Mutating a nanobody against a DsrE/DsrF-like protein

The target was a bacterial DsrE/DsrF-like family protein: MTDPITFTRHATILSSNIMQDTAILFTNEGLGQADRALRLKLAENFLLTLVENDTPPKSILFYGDGVKLCIVGSNCIDALLLLQEAGVPLILCRTCLEYYGLIDRVVVGQIGNMLQITEAMKSAGKVITV

The starting nanobody, numbered sequentially like the target, was: QVQLQESGGGLVQPGGSLRLSCAASGSNFRITINGWYRQAPGKQREQVATIGRRGKINYADSVKGRFTISRDNAKNTVYLQMNSLKPEDTAVYYCNAILADSSGDFTLSWGQGTQVTVSS

Predicted structure:
């Protein structure tokens, strides 16, 4: 006997909300490998897709150039704020921010350390680098 | 072209009420209004109240019990009923929306804002 959730979402019930066990990792300023303007456009689009489809990930992690998405002036700030308000932890690498001199320019997310980032990766069922 | 228009702001005494409206118009886009945000002078913009596509509502702690968000899908309009207003509610209130074009790209759009002033 199928429960109401299974019947309503027959094709995806067991895999629905797999994003809830997924950590998203940004290692670049943007999504993927491309010209900077395109990478940034794709990053905003990706994040807004998560908001629009109500598929928040377990966490979003940032190190390397990825921390630059969370500073003043980034085109991703509003989308990231929507995800943060939806309860998604956003964890930024302090070492990276210090290296770039960006600590005081962070406007979304929490500044963490590599232990916290590693623990978030280990506790997720899947880690996707975008 | 997509236009988001806030209305309903104004000057009100503490304890008073206002009702804000955010209406979206435009062609060639699917428009989802997320809710209400505010920005006081010298402060960062903050979320006030949101209503998800499936009706999930979130409020900032500072407005819970005083503000009520609602949506009229037929009019593509989102409302914010603000009761028991306090001087600290003084701000420009904005709505925003996610726009989906026919090619599947999403962008975020903001309204122009409406001033709410609460002063004795």
């Amino acid at each position: 006997m199928t429960d109401p959730i299974t019947f309503t979402r027959h094709a995806t019930i067991l895999s629905s909300n797999i994003m809830q066990d997924t950590a998203i990792l940004f290692t670049n300023e943007g999504l993927g490998q491309a010209d900077r303007a395109l990478r940034l456009k794709l990053a905003e689009n990706f994040l807004l897709t998560l908001v629009e489809n109500d598929t928040p990930p377990k966490s979003i992690l940032f190190y390397g150039d990825g921390v630059k998405l969370c500073i003043v002036g980034s085109n991703c700030i509003d989308a990231l704020l929507l995800l943060q308000e939806a309860g998604v932890p956003l964890i930024l690498c302090r070492t990276c921010l210090e290296y770039y001199g960006l600590i005081d320019r962070v406007v979304v997310g929490q500044i963490g350390n590599m232990l916290q980032i590693t623990e978030a990766m280990k506790s997720a069922g899947k880690v996707i680098t975008v | 072209q997509v236009q988001l228009q806030e209305s309903g702001g104004g000057l009100v005494q503490p304890g008073g009420s206002l009702r804000l409206s955010c209406a979206a118009s435009g062609s060639n886009f699917r428009i989802t209004i997320n809710g209400w945000y505010r920005q006081a002078p010298g402060k960062q913009r903050e979320q006030v109240a949101t209503i998800g596509r499936r009706g999930k509502i979130n409020y900032a702690d500072s407005v819970k019990g005083r503000f009520t968000i609602s949506r009229d899908n037929a009019k593509n309009t989102v409302y914010l009923q603000m009761n028991s207003l306090k001087p600290e509610d003084t701000a420009v209130y904005y709505c925003n929306a996610i726009l989906a074009d026919s090619s599947g790209d999403f962008t975020l759009s903001w309204g122009q804002g409406t001033q709410v002033t609460v002063s004795s």

All structures and binding effects described here were predicted by computation, not measured.

The first variant, R53L+I98V, came out behind the starting design, the initial reference, in the prediction. Binder R53 in CDR2 had formed a salt bridge with target E52, and I98 in CDR3 had packed against target L48, V51 and E52. Leucine has no charge and valine is shorter than isoleucine, so either mutation could have been responsible. The variant's pose was too uncertain to interpret.

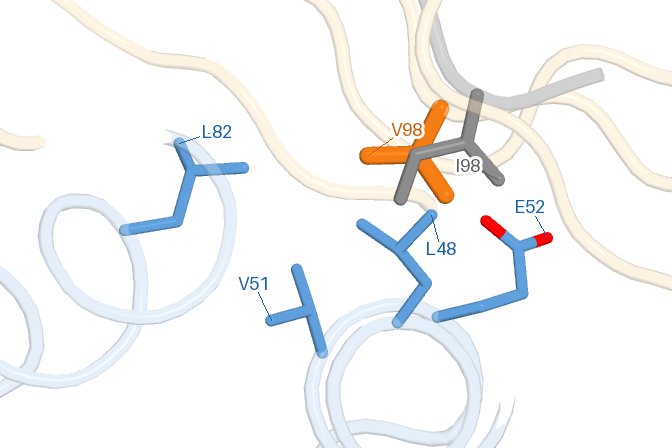
I98V laid onto the earlier pose near target L48, V51, E52 and L82, with the old side chain gray, the new one orange and target residues blue. Here and below, any dashes link polar atoms that lie close in one sampled model; the discussion ignores those that don't recur across predictions.

T107R, in CDR3, came out about level with the reference and was not kept. Both threonine and arginine only grazed target L48, although binder W110 lost its hydrogen bond to target D78.

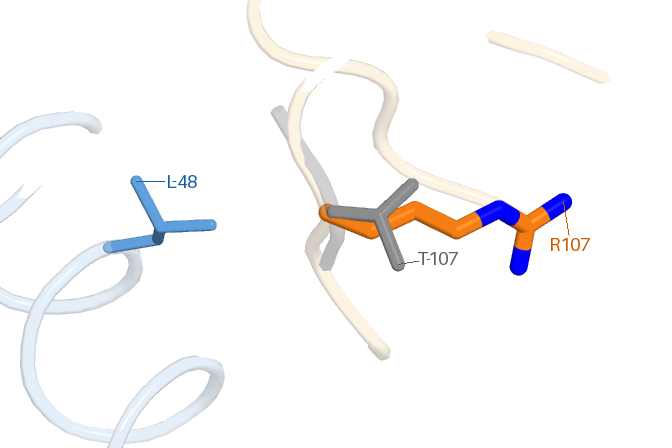
T107R beside target L48.

L108N fell behind in the prediction. This CDR3 leucine had rested against target L48, D78 and L82, and no reliable pose emerged with asparagine. A polar amide was probably a poor partner for the target's leucines.

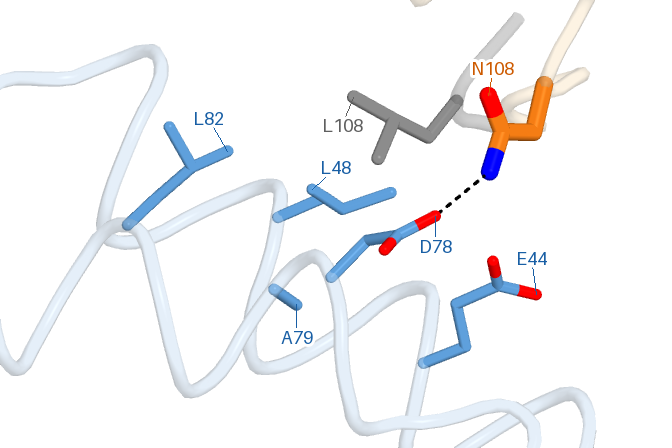
L108N near target L48, D78 and L82.

With I98S+L108A, the prediction put the variant far behind, again without a dependable pose. Both mutations shortened side chains that had met target L48 and its neighbors. Together they presumably removed much of the hydrophobic packing, though their shares could not be separated.

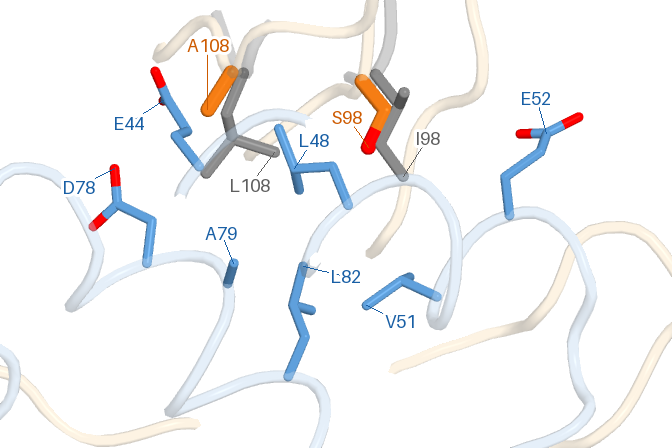
I98S+L108A near target L48, V51, E52, D78 and L82.

F106Y came out ahead in the prediction and became the reference. The CDR3 tyrosine kept phenylalanine's backbone hydrogen bond to target N45 and its packing on N45, L48 and T49, while packing on E52 gave way to a hydrogen bond. The added hydroxyl plausibly suited that carboxylate, even though binder D105 lost its hydrogen bond to target N45.

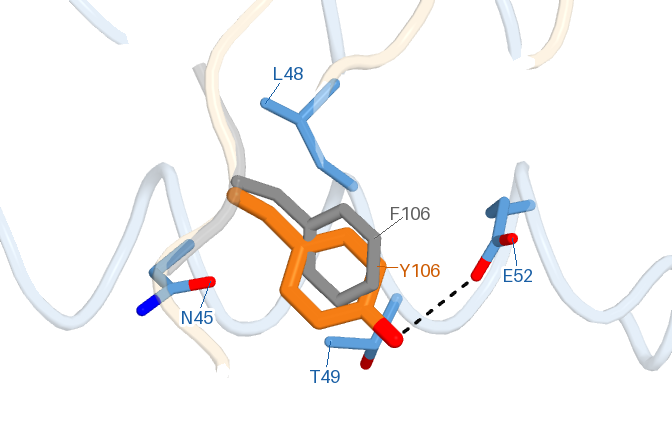
F106Y with target N45, L48, T49 and E52.

T107L+L108F finished far behind the new reference, and its pose was uncertain. T107 had contributed little contact, so the likelier cause was a rigid ring replacing leucine against target L48, D78 and L82, but neither mutation was tested alone.

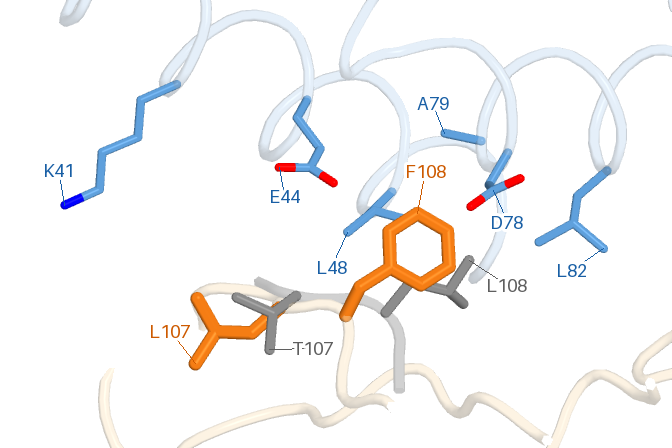
T107L+L108F near target L48, D78 and L82.

The prediction placed N96R behind. At the base of CDR3, arginine packed against target L82, which asparagine had only brushed, and binder D105 regained its hydrogen bond to target N45. However, binder I98 lost its packing on target L48, which may have outweighed those gains.

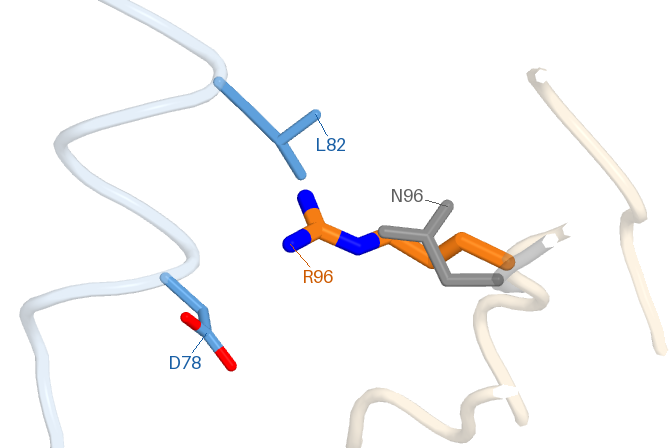
N96R near target D78 and L82.

L108H also came out behind. Histidine hydrogen-bonded to target E44 in place of leucine's packing, and the pose shifted. Binder I33 now reached target L48 and L82, and Y37 traded packing on L82 for a hydrogen bond to D78, but I98 left target V51 and E52. The new contacts apparently did not make up for the old.

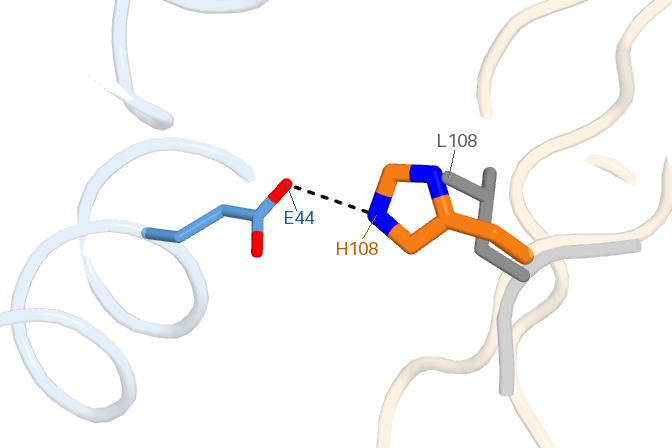
L108H beside target E44, with the old binder laid onto the new pose.

I33Y came out far ahead in the prediction and was carried forward alongside F106Y. The CDR1 isoleucine had made no consistent contact in the reference, whereas tyrosine packed on target V51 and E52. Its longer reach and broad ring probably covered more of the helix surface. Framework Y37 also gained packing on target E85, while binder R30 lost its salt bridge to E52.

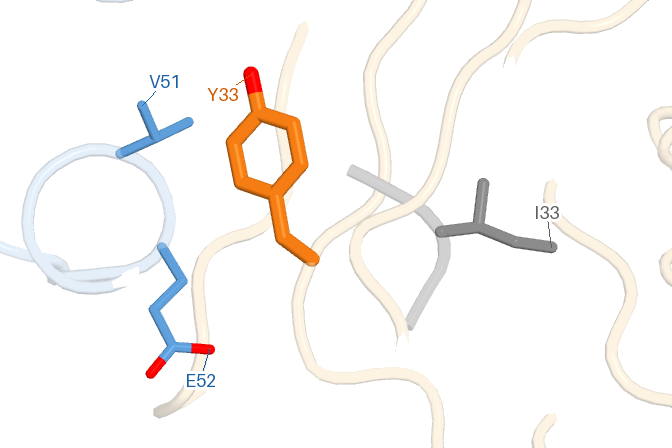
I33Y with target V51 and E52, with the old binder laid onto the new pose.

For I98A, the predicted result was far behind this reference. Isoleucine had packed on target L48, V51 and E52, but alanine held no lasting contact. This single mutation indicated that a methyl group was too small to reach the hydrophobic patch.

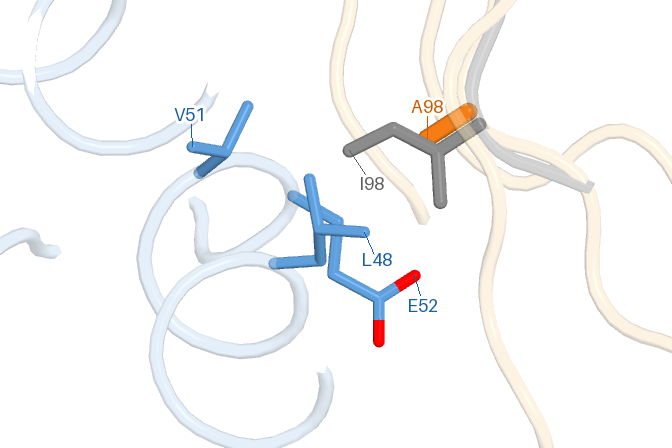
I98A near target L48, V51 and E52.

N96T+T107Y roughly tied with the reference, which stayed in place. Threonine gave up asparagine's faint contact with target L82, and tyrosine at 107 still only skimmed target L48. Binder D105 recovered its hydrogen bond to target N45, without evident benefit.

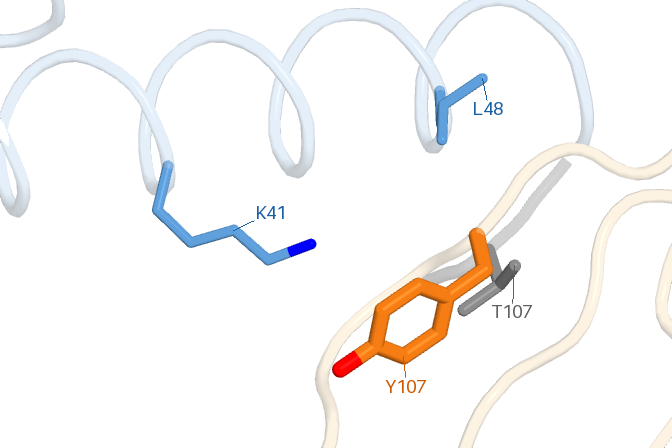
T107Y near target K41 and L48.

T32V+G52N moved ahead in the prediction, and both mutations joined the reference. In CDR1, valine packed on target E52 where threonine had hydrogen-bonded to it. In CDR2, glycine had scarcely met target E52 and D54, but asparagine packed on E52 and hydrogen-bonded to its backbone and to D54. Binder D105 regained its bond to target N45, while R53 lost a backbone hydrogen bond to E52 and I98 stopped packing on it. An amide seemed well suited to this polar helix end and loop, but neither mutation could be credited alone.

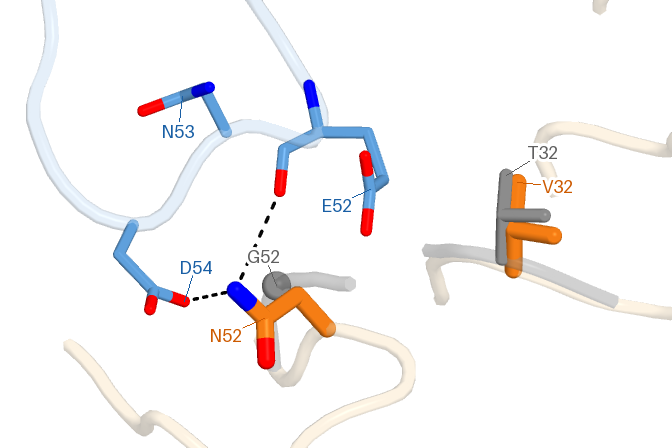
T32V+G52N with target E52, N53 and D54.

R53S+Y106R came out about even and was set aside. Serine lost R53's packing and salt bridge with target E52, and binder N52 also stopped packing there. Arginine at 106 kept the contacts with target N45 and L48, lost T49, and formed its own salt bridge to E52. One charge pair may have stood in for the other.

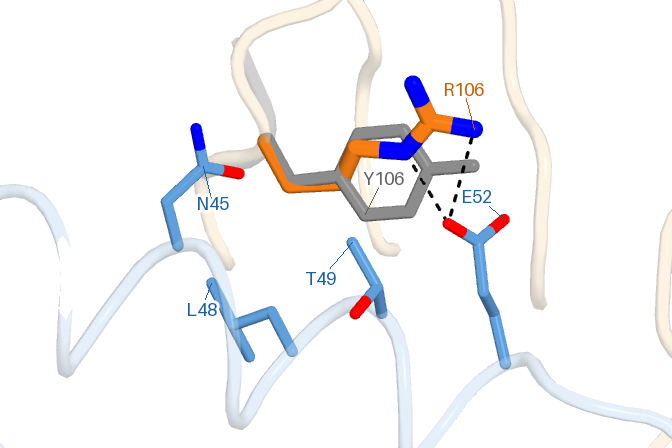
Y106R with target N45, L48, T49 and E52.

I98F landed far behind in the prediction. Phenylalanine kept isoleucine's packing on target L48 and V51 and added E52 and L82. Yet binder V32, Y37 and Q47 lost packing on target E52, E85 and A86, respectively, suggesting that the bulky ring disturbed the surrounding fit.

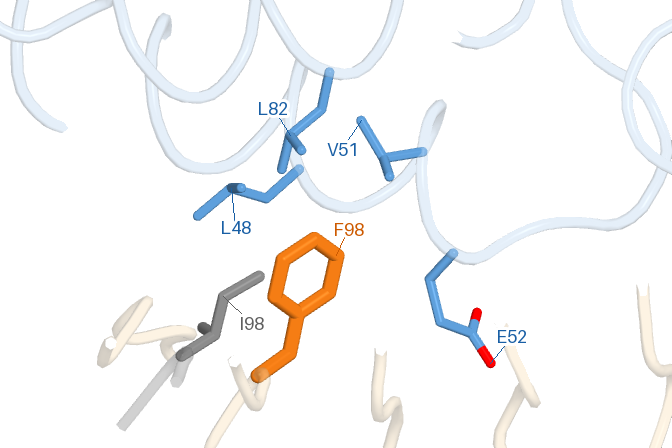
I98F with target L48, V51, E52 and L82.

I31V+R53S made little predicted difference and was not adopted. Neither residue at CDR1 position 31 held a steady contact, and serine retained only a trace of R53's contact with target E52. Binder R54 gained a hydrogen bond to the E52 backbone and packing on target D54, perhaps compensating, while D105 lost its salt bridge to target K41.

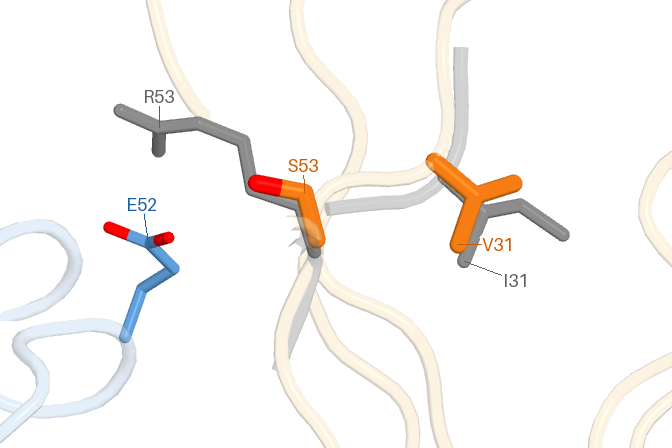
I31V+R53S near target E52.

The best design, T32V+I33Y+G52N+F106Y, came out far ahead of the start in the prediction, with a confidently modelled interface.

Its sequence was: QVQLQESGGGLVQPGGSLRLSCAASGSNFRIVYNGWYRQAPGKQREQVATINRRGKINYADSVKGRFTISRDNAKNTVYLQMNSLKPEDTAVYYCNAILADSSGDYTLSWGQGTQVTVSS

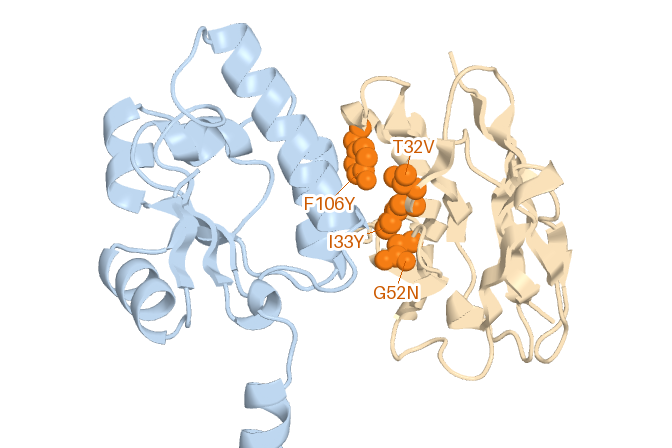
The final complex, with the target pale blue, the binder pale orange and side chains that differ from the start as orange spheres.

For this target, the predictions favored medium-sized aliphatic side chains over the hydrophobic patch of L48, V51 and L82, supplied by binder I98 and L108. Every variant with a smaller, polar or aromatic replacement at either position fell behind, even when it added contacts. Tyrosine was favored at binder 33, against target V51 and E52, and at 106, against L48, T49 and E52. Valine at 32 and asparagine at 52 were favored as a pair, around target E52 and D54.

Complementary charges surrounded this core in the final model: binder R45, R53, R54 and D105 paired with target E85, E52, D54 and K41, respectively. Framework Y37 and W110 covered target L82. Binder R53 appeared replaceable by serine in the combinations tried, and position 107 tolerated arginine or tyrosine without gain. The predictions favored leaving I98 and L108 intact, avoiding arginine at 96, and adding contacts around target V51, E52 and D54.